# Side-chain replacements in a nanobody against a putative Se/S carrier protein

The surface covered by this nanobody ran from one face of a helix, across a patch of strand residues, to a stretch of loops with an arginine beside them. It belonged to a putative Se/S carrier protein-like domain-containing protein from Bacillota.

Target sequence: MKDLKHYVLMPNSAEAMKLYQKMQERGIQSTLAPTPREADHCCGVCILYEDADRKEDIRKIAELNGFKIDCLWDMENKDNPNRNKFC

Starting nanobody: DVQLVESGGGLVQPGGSLRLSCAASGRISSILLEGWFRQAPGKEREFVVAILSTGVTVDAVSLEGRFTISRDNAKNTVYLQINSLRPEDTAVYYCASLGDDLGDSPRDGDDNFYWGQGTLVTVSS

This is the structural model for those sequences.
Amino acid sequence: MKDLKHYVLMPNSAEAMKLYQKMQERGIQSTLAPTPREADHCCGVCILYEDADRKEDIRKIAELNGFKIDCLWDMENKDNPNRNKFC
Amino acid sequence: DVQLVESGGGLVQPGGSLRLSCAASGRISSILLEGWFRQAPGKEREFVVAILSTGVTVDAVSLEGRFTISRDNAKNTVYLQINSLRPEDTAVYYCASLGDDLGDSPRDGDDNFYWGQGTLVTVSS
């Protein structure tokens, strides 16, 4: 069984912090985290969330609050570099 | 490059308080975010608290507000105040920072943060 990590990539650190706070208010298990280099993304901080089933809830939270998500991005553990799961 | 040096770790009793320091040097004018992470033995590193260059802060809700970050811009130092210490707070605490130089400057490691070497906090009765 694969152990995937689920990330929300945001345009900047302020937006990442704001969405993270809203996700915490809605009970979405998550943490702020450094953006993995494999993401090759301009904002170096992102949100790592635990439950893949919450992906659509995250999209809705961002939409309701006017936050732009750059990408919802999944990565396998480091034994195989992820080559961009296209956003 | 940015260098981060933590200090202030040690042995404390449950219910006590401790203040950790993280002094930054190097290209510090580019720092966008500074924060604290911790890693207990056998566990993954977890987010504790962060502060943006604007002064806005965020903390992990699971820590129940016991962890407070502050910054002294004159000393280029951030502090982590830990109150009501519990045995489960025992961990290596890492200072971390994010700069605005992601696309132009290579960094070592698996992410875009600069990391300190860590300071050990042990809480035991």

Numbering is sequential along each chain and follows no antibody scheme. All structures and changes in binding were predicted by computation, and none was checked by measurement.

In the starting model, L52 and V58 of the binder's second complementarity-determining region (CDR2) lay against the target helix around M17. The binder's framework residues F37 and W115 met target P34, while CDR3 reached target P34, R37, C42, G44 and V45. Each step below altered the incumbent, meaning the best design up to that point.

## Step 1: T57W

The T57W variant's predicted affinity was higher than that of the starting design. In CDR2, threonine had grazed target M17 and Q21, and tryptophan grazed only M17. An indole ring can pair well with methionine, but so faint a contact did not explain the gain. T57W was carried forward.

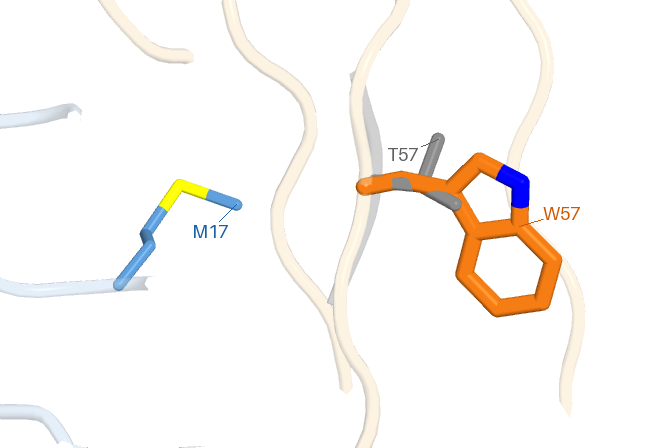
T57W beside target M17, with the old side chain in gray, the new one in orange and the target in blue. Dashes in these pictures mark polar contacts in a single prediction; a bond that most other predictions lack is treated as absent in the text.

## Step 2: D59S

As a variant of the incumbent, D59S was modelled as an about equally effective binder. The CDR2 aspartate had lightly touched target Y20 and Q24, whereas serine hydrogen-bonded to Q24 through its backbone. Aspartate had made that bond in the starting model too, which suggested that it depended little on the side chain. D59 stayed.

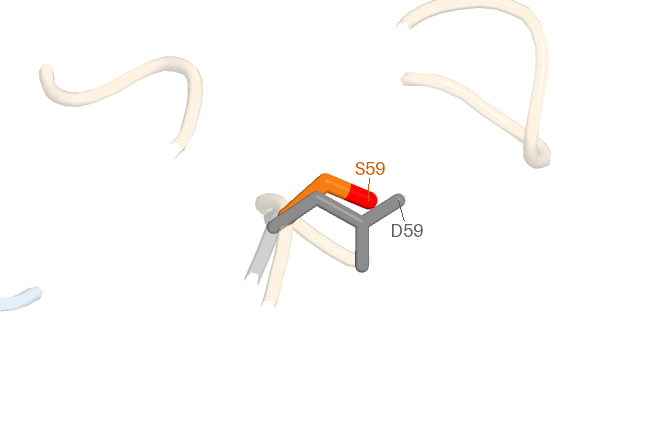
D59S, with no target residue near enough to be drawn.

## Step 3: L52V

Introducing L52V brought a decline in predicted binding. This CDR2 leucine had rested against target S13, A14 and M17; valine retained only M17, and the binder shifted. Valine is shorter and branches closer to the backbone, so it probably could not span the same stretch of helix. L52 was retained.

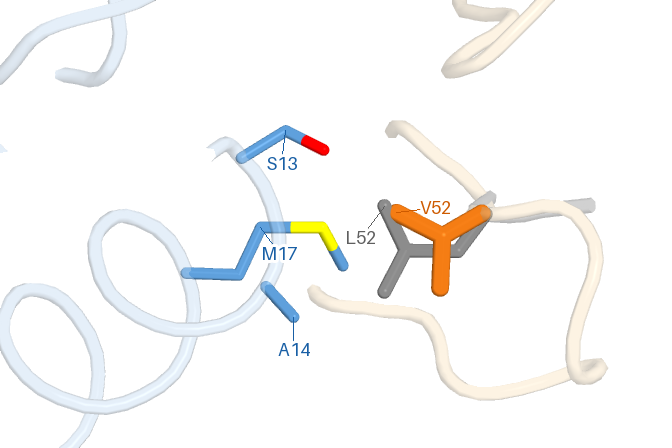
L52V with target S13, A14 and M17.

## Step 4: W57V

The W57V variant was expected to bind far more weakly than the incumbent. A marginal CDR2 contact with target M17 gave way to an equally marginal one with Q21, and binder E44 gained a salt bridge to target K5. These changes did not account for so large a loss. W57 remained.

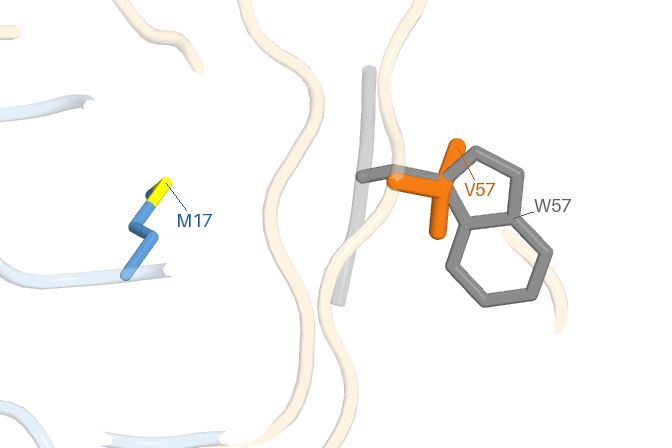
W57V with target M17.

## Step 5: L33D and D111F

With L33D and D111F together, computed affinity was lower than the incumbent's. In CDR1, L33 had skimmed target S13, M17 and V45, and aspartate instead hydrogen-bonded to S13. In CDR3, D111 had lain against target P34 and bonded through its backbone to R37, whereas phenylalanine settled on target C42 and C43.

The binder shifted, and its L98 left target G44 and V45. New contacts from binder E44, A50 and F113 to target K5, M17 and G44, respectively, apparently did not compensate. Neither replacement could be blamed alone, and both were dropped.

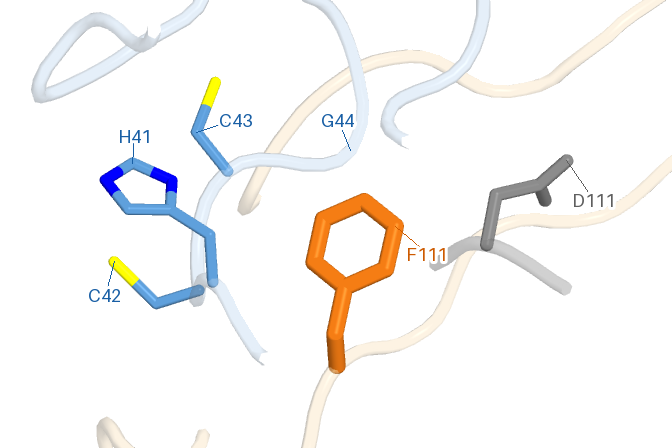
D111F with target H41, C42, C43 and G44, the old binder being laid onto the new pose.

## Step 6: W57E and D111F

The variant carrying W57E and D111F was predicted to be a far weaker binder than the incumbent. It could not be placed reliably on the target, so its contacts were unknown. A charge had replaced the CDR2 ring near target M17, and a bulky ring had replaced the CDR3 aspartate beside target P34 and R37. Either might have been disruptive, and neither was kept.

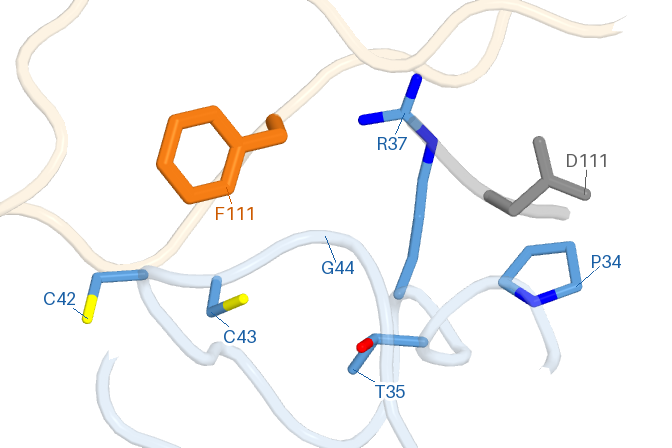
D111F laid onto the earlier design's pose, near target P34, R37 and C42.

## Step 7: L33I, R107G, D111L and F113H

Introducing L33I in CDR1 with R107G, D111L and F113H in CDR3 gave a steep decline in modelled binding. No dependable arrangement of the complex emerged. Binder L33 and R107 had made only glancing contacts, but D111 and F113 had both pressed against target P34, with F113 also covering V45. The more polar histidine may have suited that nonpolar patch poorly, although its effect was not isolated. The incumbent stood.

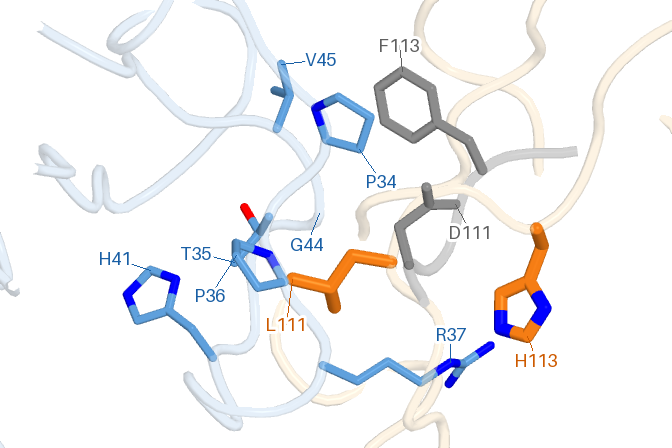
D111L and F113H laid onto the earlier design's pose, near target P34, R37 and V45.

## Step 8: D100G and R107K

The D100G and R107K variant was expected to bind more strongly than the incumbent. Within CDR3, position 100 had no lasting target contact before or after, and lysine at 107 merely brushed target R37, as arginine had. Elsewhere, the backbone of binder D108 gained a hydrogen bond to R37, and binder E44 formed a salt bridge with target K5.

Glycine permits backbone angles that other residues resist, so the loop may have settled more comfortably, but the credit could not be divided. Both replacements were carried forward.

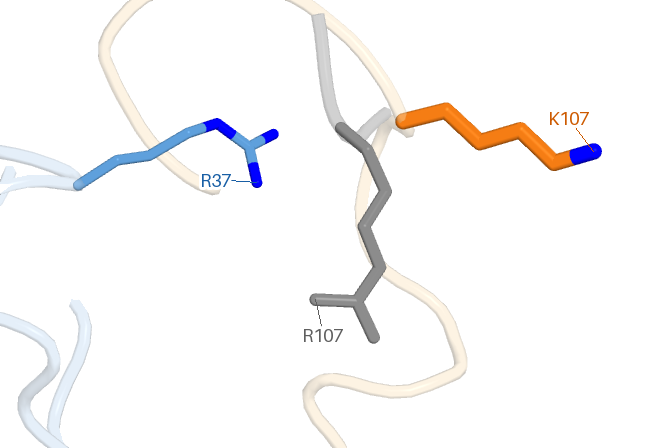
R107K with target R37.

## Step 9: V58W and D110F

Predicted affinity with V58W and D110F was far lower than the incumbent's, and the binder's position became uncertain. In CDR2, V58 had nestled among target M17, Y20 and Q21, where tryptophan may have been too large. In CDR3, D110 had shared a backbone-to-backbone hydrogen bond with target R37. Phenylalanine could make that bond in principle, but might have reshaped the loop. Both were discarded.

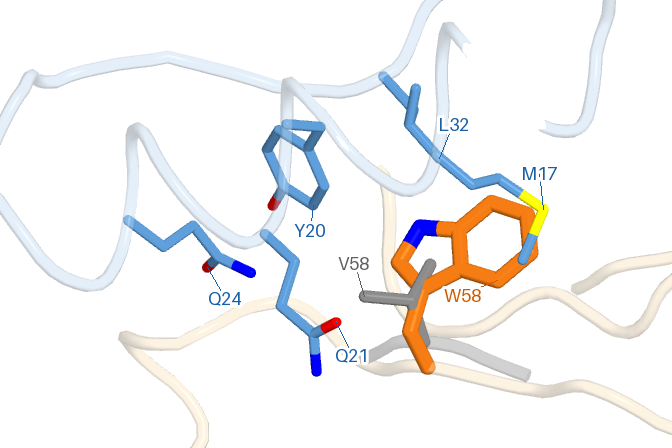
V58W laid onto the earlier design's pose, with target M17, Y20, Q21, Q24 and L32.

## Step 10: L98F and F113N

As a variant of the incumbent, the pair L98F and F113N was a far weaker binder in the prediction. These CDR3 residues had covered adjoining ground, L98 on target G44 and V45, and F113 on target P34 and V45. Afterward the binder sat differently, and neither position held a persistent contact. Enlarging one side chain while making the other small and polar plausibly spoiled a shared hydrophobic fit. The incumbent was unchanged.

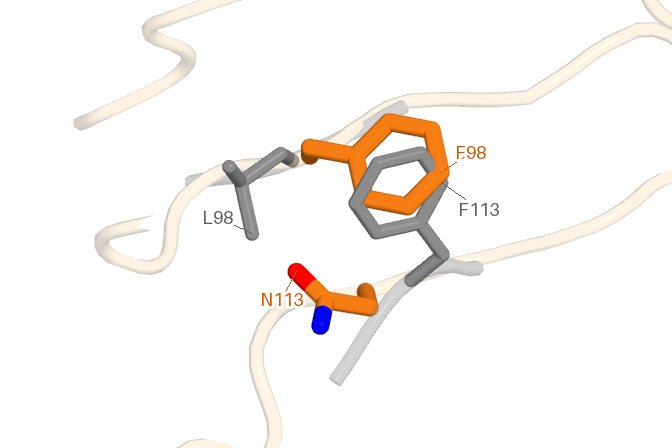
L98F and F113N, with the old binder laid onto the new pose and no target residue close enough to draw.

## Step 11: L33G

Introducing L33G produced a large decline in predicted binding and left no trustworthy placement. The CDR1 leucine had only skimmed target S13, M17 and V45, so its direct contacts hardly explained the loss. It may have supported neighboring binder residues, or glycine may have loosened the loop. L33 was kept.

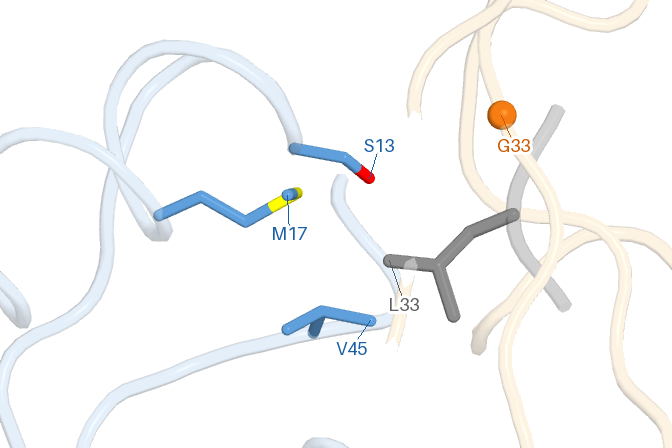
L33G with target S13, M17 and V45.

## Step 12: S29F, L32I, V56L and D59S

The variant combining S29F, L32I, V56L and D59S was expected to show stronger binding than the incumbent. In CDR1, position 29 still made no stable contact, I32 came into light contact with target S13, and the unchanged L33 now packed against target V45. In CDR2, V56 had grazed target M17, whereas L56 lay against target K18. Position 59 kept its backbone bond to target Q24.

The longer leucine may have reached the hydrocarbon portion of the lysine, which is a useful packing surface despite its charged tip. D59S alone had changed little earlier, so the other replacements were likelier contributors, though none was isolated. All four were carried forward.

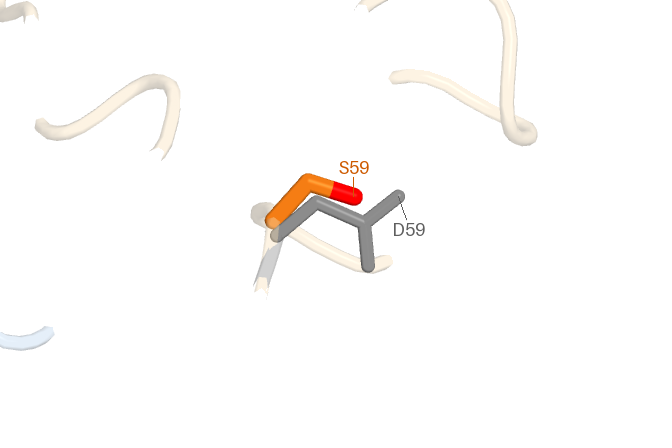
D59S, with no target residue within drawing distance.

## Step 13: D111T

The D111T variant's computed affinity was far lower than the incumbent's. Threonine lost both the packing against target P34 and the backbone bond to target R37. Binder P106 also lost its bond to R37, binder L102 left target C42, and binder L33 traded target V45 for M17. Such widespread effects suggested that aspartate helped organize CDR3 in a way that a neutral, branched side chain could not. D111 stayed.

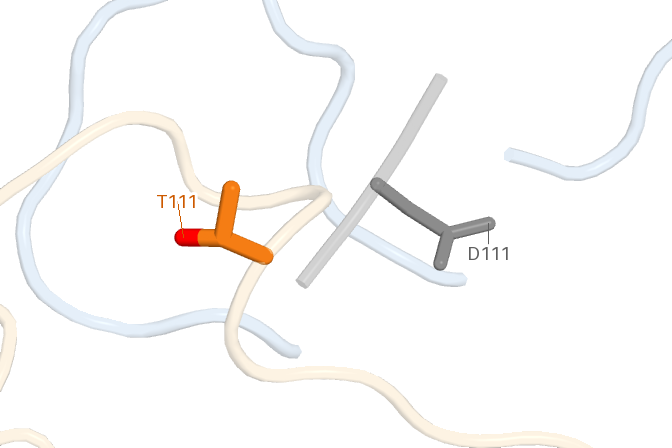
D111T, with the old binder laid onto the new pose and no target residue near enough to show.

## Step 14: I32L, G109S, D110A and D111S

With I32L, G109S, D110A and D111S, the nanobody was modelled as a weaker binder than the incumbent. CDR1 position 32 brushed target S13 either way. In CDR3, S109 bonded to the backbone of target H41 in place of glycine's bond to R37. A110 lost the backbone bond to R37 and only grazed it and T35, while S111 gave up both P34 and R37.

Binder K107 gained packing against target D40, but binder P106 and D108 released R37, and binder L33 lost its packing on target V45. The dismantled bonding around R37 was a likely cause of the decline, and the set was dropped.

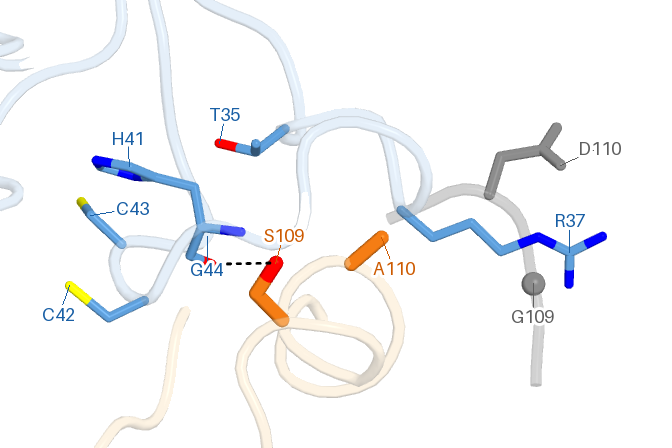
G109S and D110A near target T35, R37 and H41, with the old binder laid onto the new pose.

## Step 15: L52Y

Introducing L52Y led to a sharp decline in predicted binding. The complex could not be modelled with confidence, so nothing definite replaced this CDR2 leucine's contacts with target S13, A14 and M17. Taken with L52V, the result suggested a closely fitted site, where valine was too short and tyrosine too bulky or polar. L52 remained.

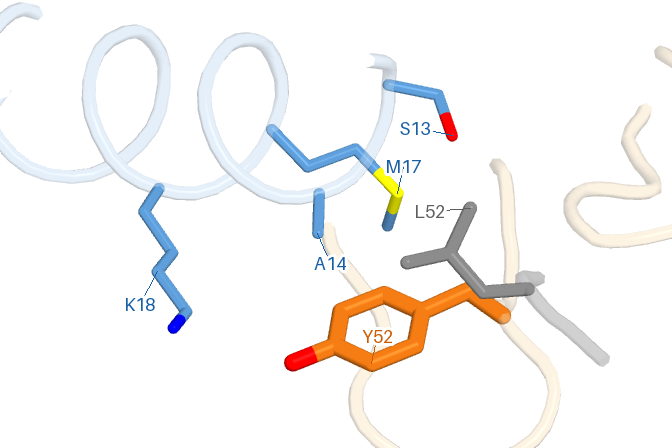
L52Y with target S13, A14, M17 and K18.

## Step 16: D108Y and G109F

The D108Y and G109F variant was expected to bind far more weakly than the incumbent. Both CDR3 positions had offered backbone hydrogen bonds to target R37. Neither aromatic residue held a steady contact, and binder P106 lost its bond to R37 as well. Large rings, one replacing a flexible glycine, probably prevented the loop from curling around the arginine. Neither was adopted.

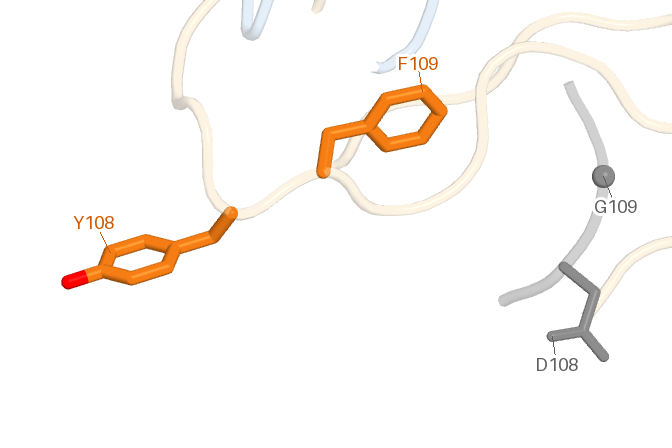
D108Y and G109F, with the old binder laid onto the new pose and no target residue close enough to appear.

## The resulting design

The best design was the one from step 12, carrying S29F, L32I, V56L, T57W, D59S, D100G and R107K. It was predicted to bind far better than the starting nanobody, and its interface was modelled with confidence.

Final sequence: DVQLVESGGGLVQPGGSLRLSCAASGRIFSIILEGWFRQAPGKEREFVVAILSTGLWVSAVSLEGRFTISRDNAKNTVYLQINSLRPEDTAVYYCASLGGDLGDSPKDGDDNFYWGQGTLVTVSS

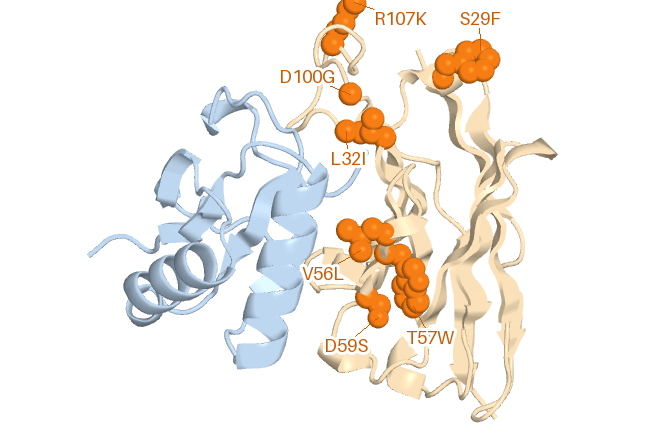
The whole final complex, with the target in pale blue, the binder in pale orange and side chains that differ from the start as orange spheres.

## What this target wants from a binder

Along the target helix, the predictions favored moderately sized aliphatic side chains: binder L52 against S13, A14 and M17, binder V58 among M17, Y20 and Q21, and possibly binder L56 against K18. The backbones of binder S59 and V61 held target Q24, with either serine or aspartate tolerated at 59. Tryptophan was preferred at binder position 57, for reasons the contacts did not reveal.

Over target P34, G44 and V45, the favored cover was hydrophobic, supplied by binder L33, F37, L98, F113 and W115. Binder F47 extended it to target Y20 and L32, and binder L102 to target C42, although neither L102 nor the framework positions were varied.

At target R37, the models favored a CDR3 that presented its backbone at P106 and from D108 to D111, with a further hydrogen bond from N112. Aspartate at 111 had the clearest support, while the evidence for G109 and for G100 with K107 came only from combined replacements.

The predictions argued against shrinking or enlarging binder L52, removing the side chain of L33, or replacing W57 or D111. Less directly, they disfavored bulky rings at 58, 98 and 108 to 110, and polar residues at 113. In these models, a newly gained contact did not make up for disturbing the hydrophobic fit or the loop around the target's arginine.